# Editing a nanobody against a Comamonas DUF3297 family protein

Target, a DUF3297 family protein from Comamonas (possibly one domain of it): MTQPTERPALPDHLSIDPRSPHFVAAVFEHDVGIRFNGQERQDVEEYCVSEGWVKVPAGKTLDRKGRPLLMKLKGTVEAYYR

Starting nanobody, numbered sequentially along the chain: QVQLVESGGGSVQAGGSLRLSCAASGNTIIIAIMGWFRQAPGKEREGVAALNTKSGSTYYADSVKGRFTVSLDNAKNTVYLQMNSLKPEDTALYYCAAALAFRSPEELSASSYRYWGQGTQVTVSA

The two are predicted to dock like this:
């Protein structure tokens, strides 16, 4: 199918981790952007708009499964389709 | 996790052509942009070309416009860099990179890219 699927409403809570209950594959078929405190970020792994946070890598530290440790940053979150 | 594997580098005379390939594997749905970067010895890594995997839009550094073409084979999760009219100045280690969903809009900036390949050498003789 060459046509894009109708864009789903952006979730309040979204994660790039396919094992997360907040992963929504259909959203990632489209180009999604995040502003945090009015600025674009490129290191966001998970967001929640209503609770006002993003999760980002905490430096280069990895967990036991080789995934980055995440830290939560509180602030204003805006998710949008580009 | 996303893995990127480049291939297609080599040596060629000035005026020649090469095609680089970058195969992406793993959780590829979260890739928004595939980019090509290069770094010559003693120089900073620079963006060469990029392709938005969702819209098909392409972006090129001024130094390669008209000579290089980036393209995507969605079925194979593979991006290509066709390099024509090669010059000795194009000699560099070429890297494939992937920018994820939530990316910055700076398509040729290395800071926008999360996953990187190991690089493939391109050498252009005078």
């Amino acid at each position: 199918m060459t046509q894009p699927t109708e864009r789903p409403a952006l979730p309040d809570h979204l994660s790039i981790d396919p094992r997360s209950p907040h992963f929504v594959a259909a959203v990632f078929e489209h180009d999604v952007g995040i502003r945090f405190n009015g600025q674009e970020r490129q290191d966001v792994e998970e967001y929640c708009v209503s609770e006002g946070w993003v999760k980002v890598p905490a430096g280069k530290t990895l967990d036991r499964k080789g995934r980055p440790l995440l830290m939560k940053l509180k602030g204003t979150v805006e998710a949008y389709y580009r | 996790q996303v893995q990127l594997v480049e291939s297609g580098g080599g040596s060629v005379q000035a005026g020649g052509s090469l095609r680089l390939s970058c195969a992406a594997s793993g959780n590829t749905i979260i890739i928004a942009i595939m980019g090509w970067f290069r770094q010559a010895p003693g120089k900073e890594r620079e963006g060469v070309a990029a392709l938005n995997t969702k819209s098909g839009s392409t972006y090129y550094a001024d130094s390669v416009k008209g000579r290089f073409t980036v393209s995507l084979d969605n079925a194979k999760n593979t991006v290509y860099l066709q390099m024509n009219s090669l010059k000795p100045e194009d000699t560099a280690l070429y890297y494939c990179a992937a920018a994820l969903a939530f990316r910055s809009p700076e398509e040729l900036s290395a800071s926008s890219y999360r996953y990187w390949g190991q690089g493939t050498q391109v050498t252009v003789s005078a």

All structures and binding outcomes here are computed predictions, and none has been measured.

## CDR3 and the target's charged residues

Round 1. With R114T in place, predicted binding is weaker than for the incumbent, which is the starting design. Arg114, in the binder's CDR3, forms a salt bridge with the target's Glu45, whereas the short, neutral threonine only grazes the target's Gln42. The binder's Arg103 also shifts its packing from the target's Arg82 to Gln42. Losing the charge pair is the likely cost.

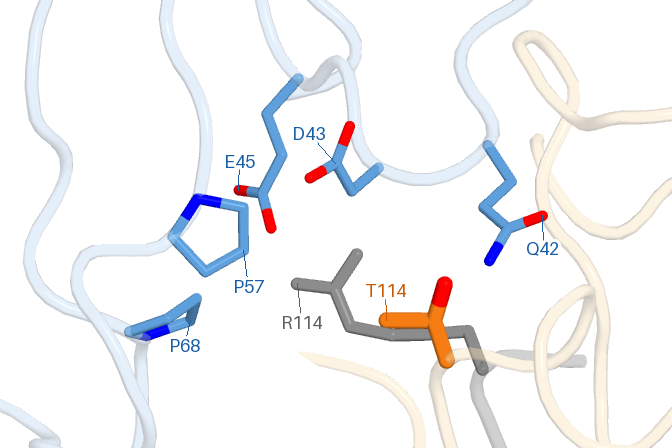
R114T, with the old side chain in gray, the new one in orange, and target residues including Gln42, Asp43 and Glu45 in blue. Dashes in these pictures mark polar contacts in a single prediction; the discussion ignores those that don't recur across predictions.

Round 2. With R103H applied, binding is presumably maintained, and the incumbent stays. Arg103 in CDR3 forms a salt bridge with the target's Asp31 and a backbone hydrogen bond to the target's Arg82, but it also rests against that like-charged residue. Histidine merely brushes the target's Gln42, Asp43 and Arg82. Relief from charge repulsion may offset the lost bonds.

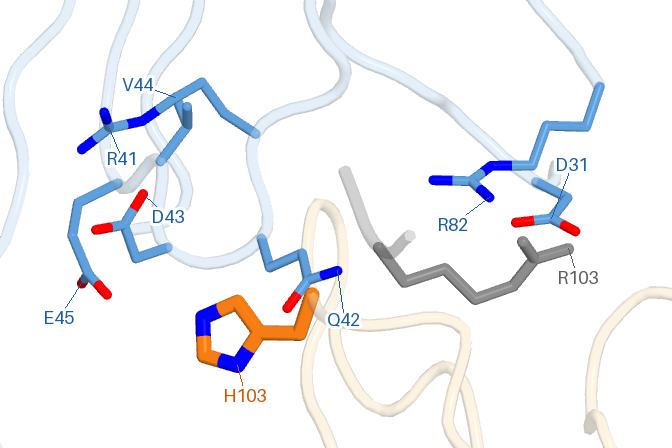
R103H among the target's Asp31, Gln42, Asp43 and Arg82.

Round 3. Following R114F, the target is predicted to be bound far worse than by the incumbent. The variant yields no reliable complex, so its contacts cannot be read. Phenylalanine cannot replace the salt bridge to the target's Glu45, and a bulky nonpolar ring probably suits this acidic spot even less than threonine does.

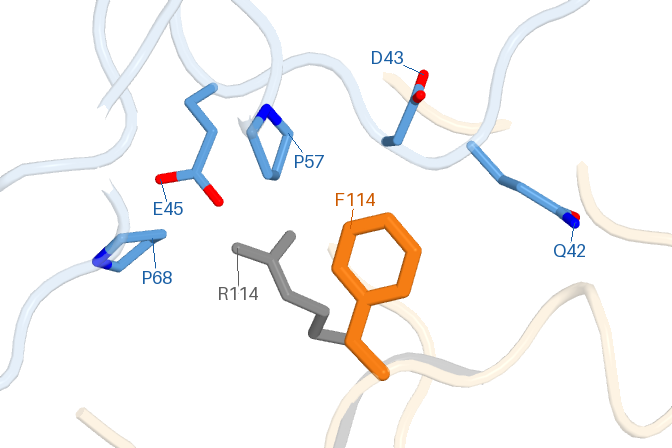
R114F laid onto the earlier design's pose, near the target's Gln42, Asp43 and Glu45.

## Around the target's Phe28 and Asp31

Round 4. I30V: a better binder by prediction, and the new incumbent. In CDR1, both isoleucine and valine lie against the target's Ile16 and Phe28, so the contacts do not explain the gain. Valine keeps the branched, nonpolar character with one carbon fewer, which may fit the space more comfortably.

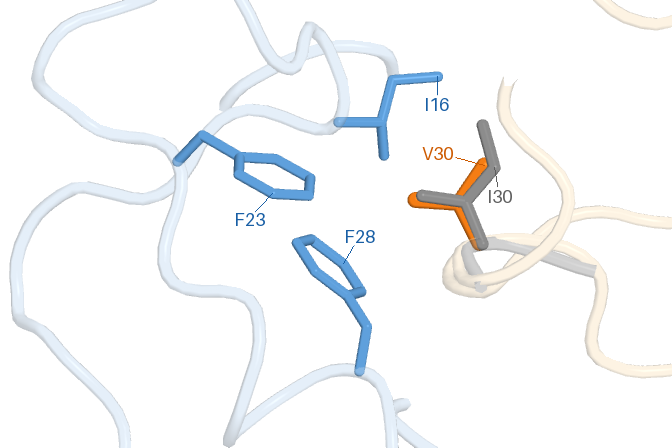
I30V beside the target's Ile16, Phe23 and Phe28.

Round 5. A101K is a large predicted loss for binding. Ala101 in CDR3 sits against the ring of the target's Phe28, while the lysine variant finds no dependable binding arrangement. A long, charged side chain is plausibly hard to accommodate where a methyl group meets a hydrophobic surface.

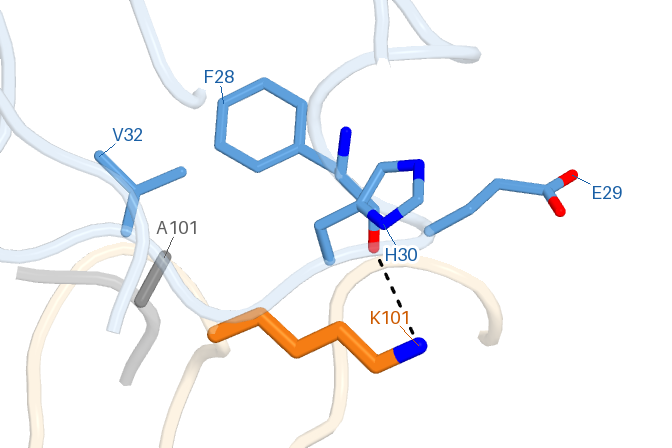
A101K with the target's Phe28, Glu29, His30 and Val32.

Round 6. Given K54Y, the variant is expected to fall short of the incumbent in binding the target. Lys54 in CDR2 hydrogen-bonds to the backbone of the target's Phe28 and lies along its His30 and Asp31. Tyrosine covers the target's Glu29, His30 and Asp31 but lacks that bond. The binder's Asn52 also loses its hydrogen bond to Asp31, and its Ile29 leaves Phe28. Ring packing seems a poor trade for polar bonds on this acidic stretch.

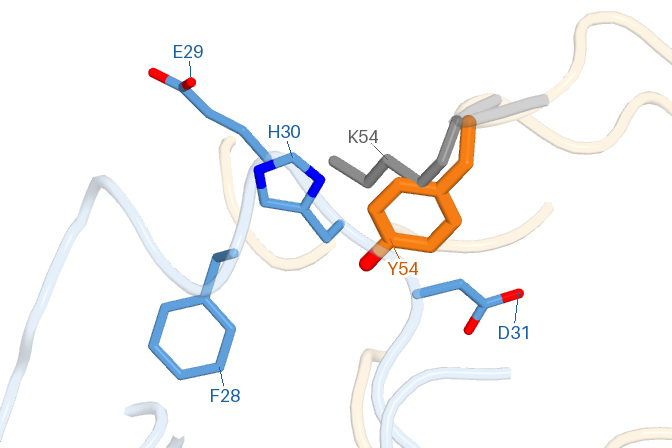
K54Y along the target's Phe28, Glu29, His30 and Asp31.

Round 7. With R103Y in place, modelled binding is about the same as for the incumbent, which is retained. Tyrosine replaces the salt bridge to the target's Asp31 with a hydrogen bond and packing. It still rests on the target's Arg82 and keeps the backbone bond to it, now without the repulsion. As with histidine, a positive charge appears dispensable here.

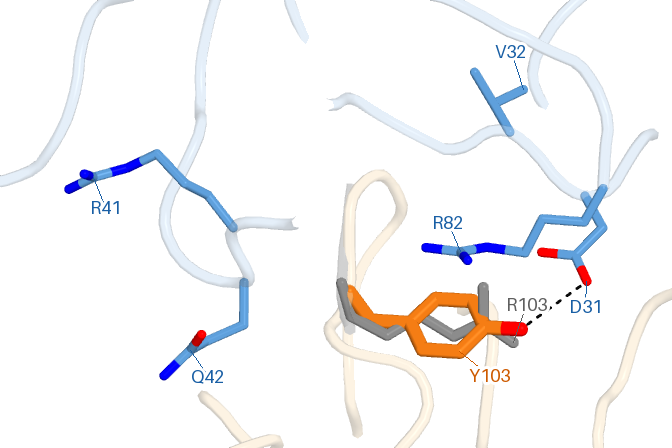
R103Y with the target's Asp31, Arg41, Gln42 and Arg82.

Round 8. With A101V applied, binding is presumably enhanced, and the edit joins I30V in the incumbent. Like alanine, valine touches the target's Phe28, and its extra methyl groups may cover the ring more fully without lysine's length or charge. The predicted gain comes even though the binder's Ser104 and Pro105 ease away from the target's Gln42 and Glu40, respectively.

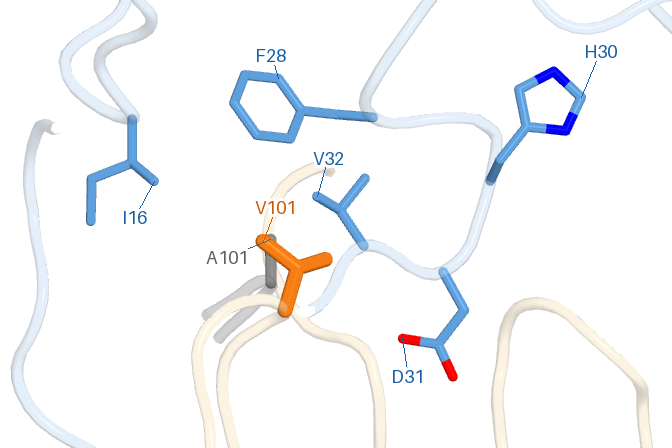
A101V near the target's Ile16, Phe28 and Val32.

## CDR1 and the target's Ile16 loop

Round 9. Following N27L, the target is expected to be bound much worse than by the incumbent. Asn27 in CDR1 hydrogen-bonds to the backbone of the target's Ile16 and leans on its Pro18. With leucine, no trustworthy complex emerges. Leucine is similar in size but has no amide, which suggests that the hydrogen bond matters more than filling the space.

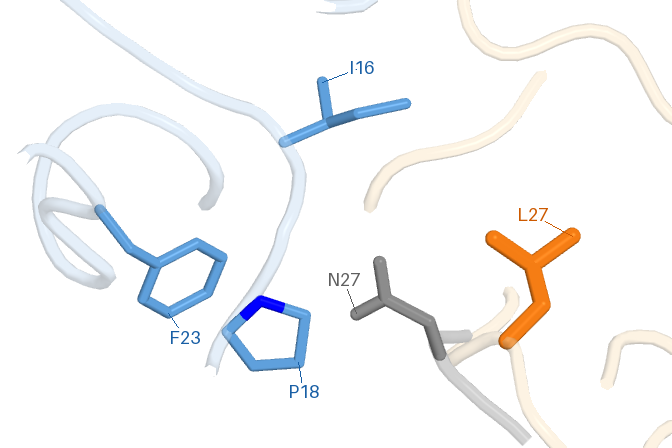
N27L laid onto the earlier design's pose, with the target's Ile16, Pro18 and Phe23.

Round 10. V30A: a worse binder by prediction. Valine reaches both Ile16 and Phe28 of the target, while alanine only skims Ile16. The binder gains a backbone hydrogen bond from Arg103 to the target's Arg41 and a contact from Pro105 to the target's Glu40, but these do not compensate. Position 30 seems to have a best size, with isoleucine a little too large and alanine too small.

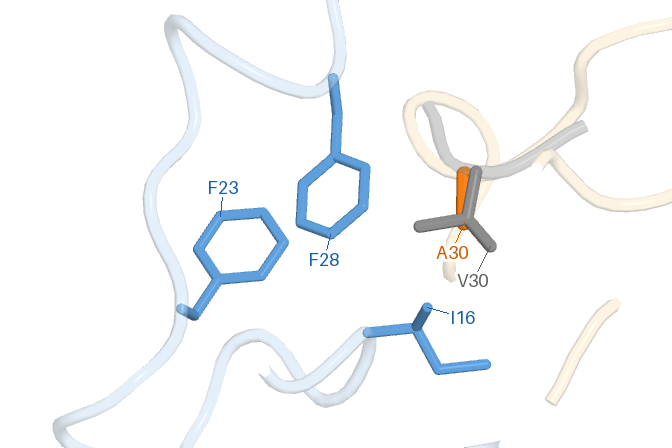
V30A beside the target's Ile16, Phe23 and Phe28.

## The middle of CDR3 and its neighbours in CDR1

Round 11. R103S is a predicted loss for binding. Serine keeps the backbone hydrogen bond to the target's Arg82 and touches its Gln42, but gives up the salt bridge to Asp31 and the packing against Arg82. Histidine and tyrosine also lack the salt bridge and are tolerated, so serine's small size is the more likely problem.

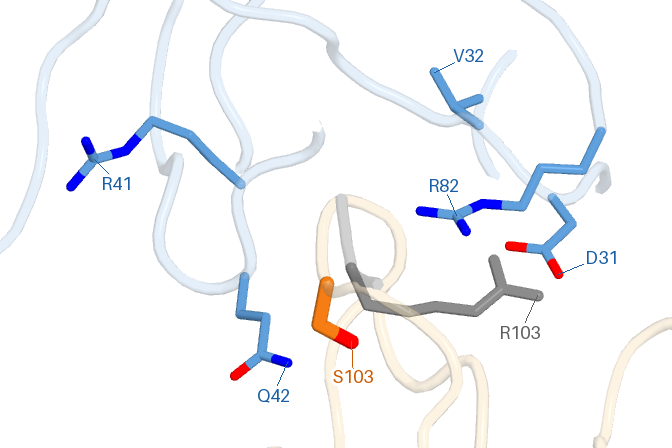
R103S with the target's Asp31, Gln42 and Arg82.

Round 12. Given F102L, the variant is expected to fall far short of the incumbent. Phe102 in CDR3 occupies a hydrophobic pocket formed by the target's Leu14, Ile16, Phe28, Val32, Ile34, Val44 and Tyr47. Leucine no longer reaches Leu14 or the aromatic Phe28 and Tyr47. New contacts from the binder's Lys54 to the target's Glu29, and from Pro105 to the target's Arg82, do not rescue it. The pocket apparently needs a full nonpolar ring.

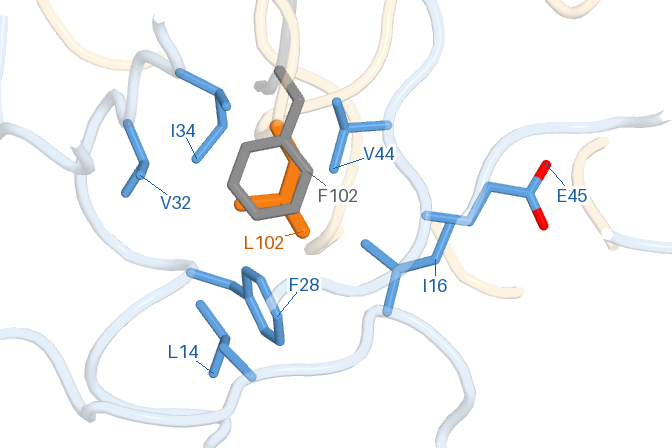
F102L among the target's Leu14, Ile16, Phe28, Val32, Ile34 and Val44.

Round 13. With N27A in place, computed binding is far weaker than for the incumbent. Alanine still meets the target's Pro18 but cannot make asparagine's hydrogen bond to the Ile16 backbone. A new contact between the binder's Gln1 and the target's Arg67 is no substitute. Both a small and a larger nonpolar residue fare badly here, which points again to the amide.

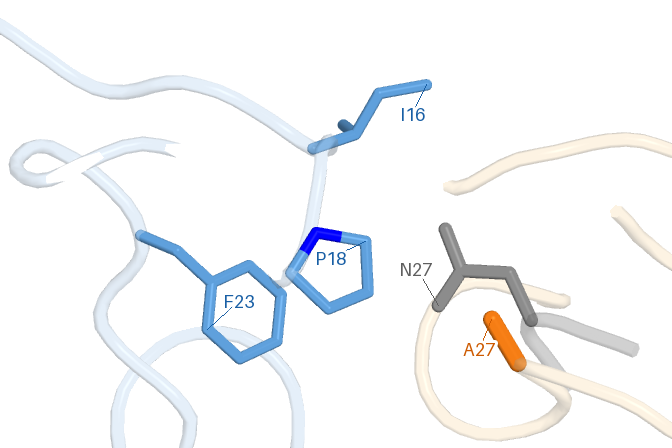
N27A near the target's Ile16, Pro18 and Phe23.

Round 14. With S104W applied, binding is presumably maintained, so the incumbent stands. Ser104 in CDR3 makes only glancing contact with the target's Glu40, Arg41 and Gln42, whereas tryptophan lies against them all. The binder's Val101 now touches the target's Val32, and backbone hydrogen bonds form from Val101 to the target's Arg82 and from Arg103 to its Arg41. However, the binder's Phe102 loses contact with the target's Phe28. That disturbance in the pocket may cancel the gains.

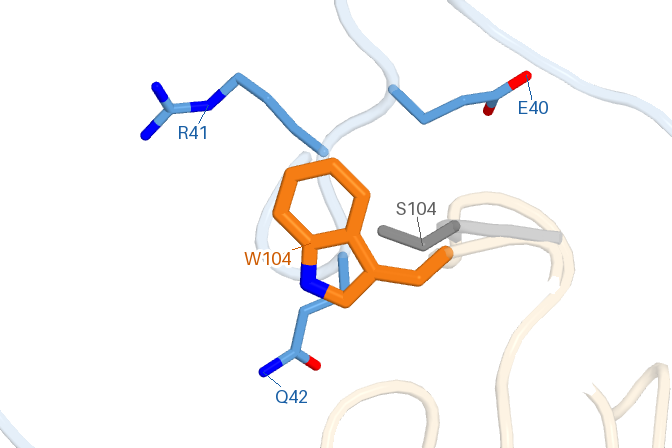
S104W beside the target's Glu40, Arg41 and Gln42.

Round 15. Following I29W, the target is predicted to be bound far worse than by the incumbent. Ile29 in CDR1 nestles against the target's Phe23, Ala25 and Phe28. Tryptophan keeps only Phe23 of these and reaches the target's Pro18. The binder's Asn27 loses both Pro18 and its bond to the Ile16 backbone, and Val30 comes off Phe28, while Pro105 picks up the target's Glu40. The large ring probably pushes CDR1 out of position.

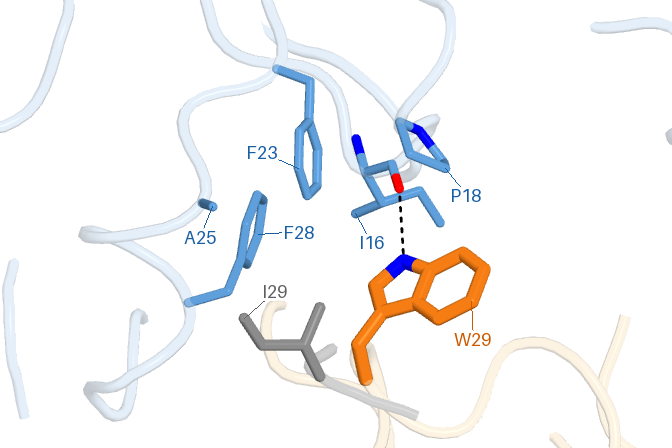
I29W with the target's Pro18, Phe23, Ala25 and Phe28.

Round 16. R103K: a much worse binder by prediction. Lysine retains the charge and the backbone hydrogen bond to the target's Arg82, yet it neither pairs with the target's Asp31 nor packs against Arg82. The binder's Ser104 gains a contact with the target's Gln42. Arginine, histidine and tyrosine all carry a flat group that lysine and serine lack, so shape may matter more than charge. The contacts leave unexplained why lysine costs more than serine.

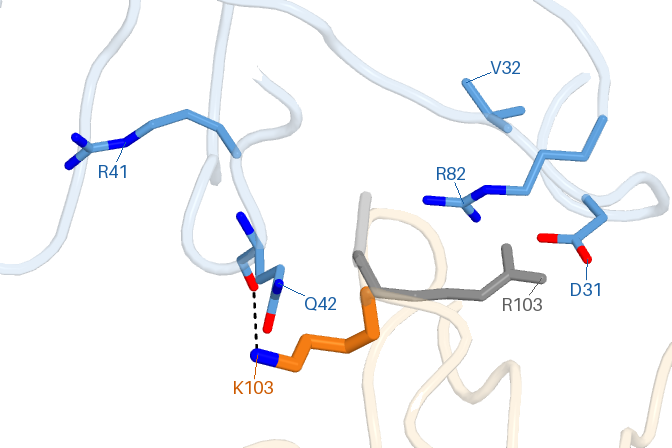
R103K with the target's Asp31, Arg41, Gln42 and Arg82.

Round 17. F102Y is a large loss for predicted binding. Phenylalanine fills the target's pocket lined by Ile16, Phe28, Val32 and their neighbours, but the tyrosine variant cannot be placed on the target with confidence. The added hydroxyl probably finds neither room nor a polar partner there. Together with leucine, this suggests a pocket closely matched to phenylalanine.

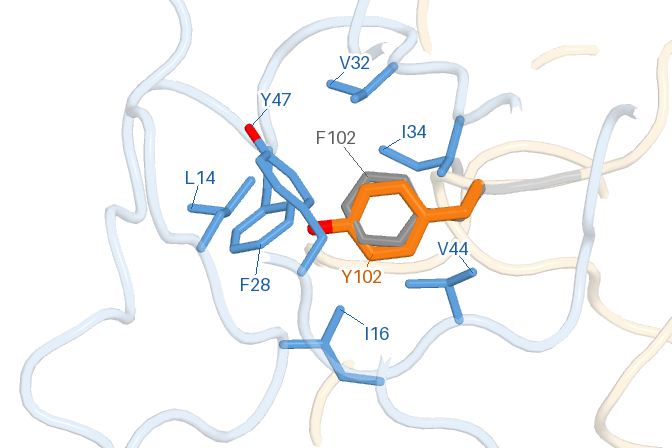
F102Y among the target's Leu14, Ile16, Phe28, Val32, Ile34, Val44 and Tyr47.

## CDR3 beside the target's Glu40 to Gln42

Round 18. Given S112D, the variant is expected to bind the target less well than the incumbent. Serine and aspartate at this CDR3 position both just brush the target's Gln42, and the only loss is a distant one, between the binder's Ile29 and the target's Phe23. The contacts offer little explanation, though a negative charge may be unwelcome near the target's Asp43 and Glu45.

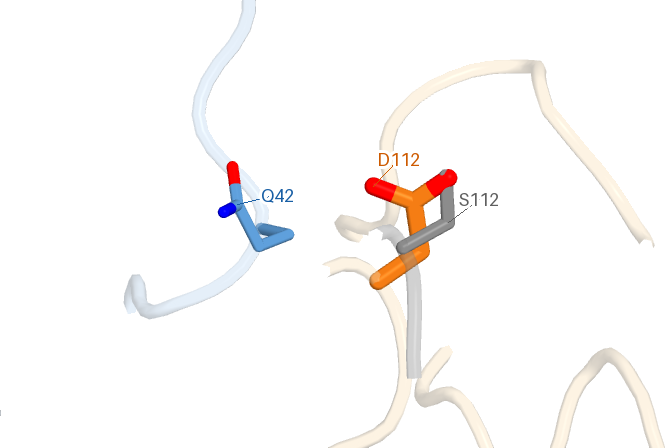
S112D next to the target's Gln42.

Round 19. With S104T in place, predicted binding is stronger than for the incumbent, and the edit is kept. Threonine turns serine's light touch into packing against the target's Glu40 and Arg41. Backbone hydrogen bonds appear from the binder's Val101 to the target's Arg82 and from Arg103 to its Arg41. Tryptophan brings these bonds too, but threonine leaves Phe102's pocket contacts intact, which may be why only the smaller residue helps.

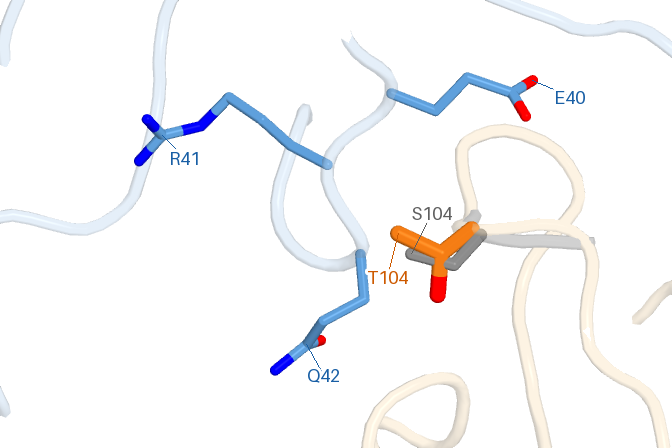
S104T beside the target's Glu40, Arg41 and Gln42.

## What this target wants from a binder

The best design carries I30V, A101V and S104T. It is predicted to bind far better than the starting nanobody, with a confidently modelled interface.

Its sequence is: QVQLVESGGGSVQAGGSLRLSCAASGNTIVIAIMGWFRQAPGKEREGVAALNTKSGSTYYADSVKGRFTVSLDNAKNTVYLQMNSLKPEDTALYYCAAALVFRTPEELSASSYRYWGQGTQVTVSA

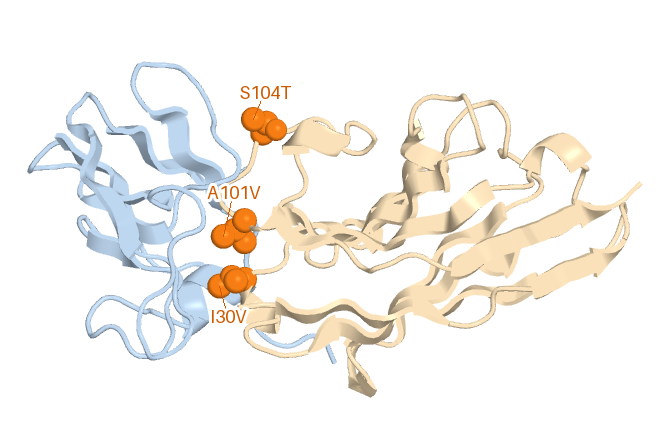
The whole final complex, with the target in pale blue, the binder in pale orange and the side chains that differ from the start as orange spheres.

The predictions favor a hydrophobic core built on the binder's Phe102, seated in the target's pocket between Leu14, Ile16, Phe28, Val32, Ile34, Val44 and Tyr47. Neither leucine nor tyrosine can stand in for it. Around the target's Phe28, they favor compact, branched, nonpolar side chains: the binder's Ile29, Val30 and Val101. Tryptophan at 29, alanine at 30 and lysine at 101 are all disfavored.

At the rim, the predictions favor specific polar partners. The binder's Asn27 should keep its amide for the target's Ile16 backbone, and Arg114 its salt bridge to the target's Glu45. Lys54 is preferred to tyrosine, bonding to the target's Phe28 backbone while the binder's Asn52 holds Asp31. Position 103 accepts arginine, histidine or tyrosine near the target's Arg82, but lysine and serine are best avoided, as is aspartate at 112. At 104, threonine gives useful packing against the target's Glu40 and Arg41, where tryptophan brings no net gain.

Overall, the predicted improvements come from adding or removing a carbon or two while keeping each side chain's character and leaving the main anchors in place.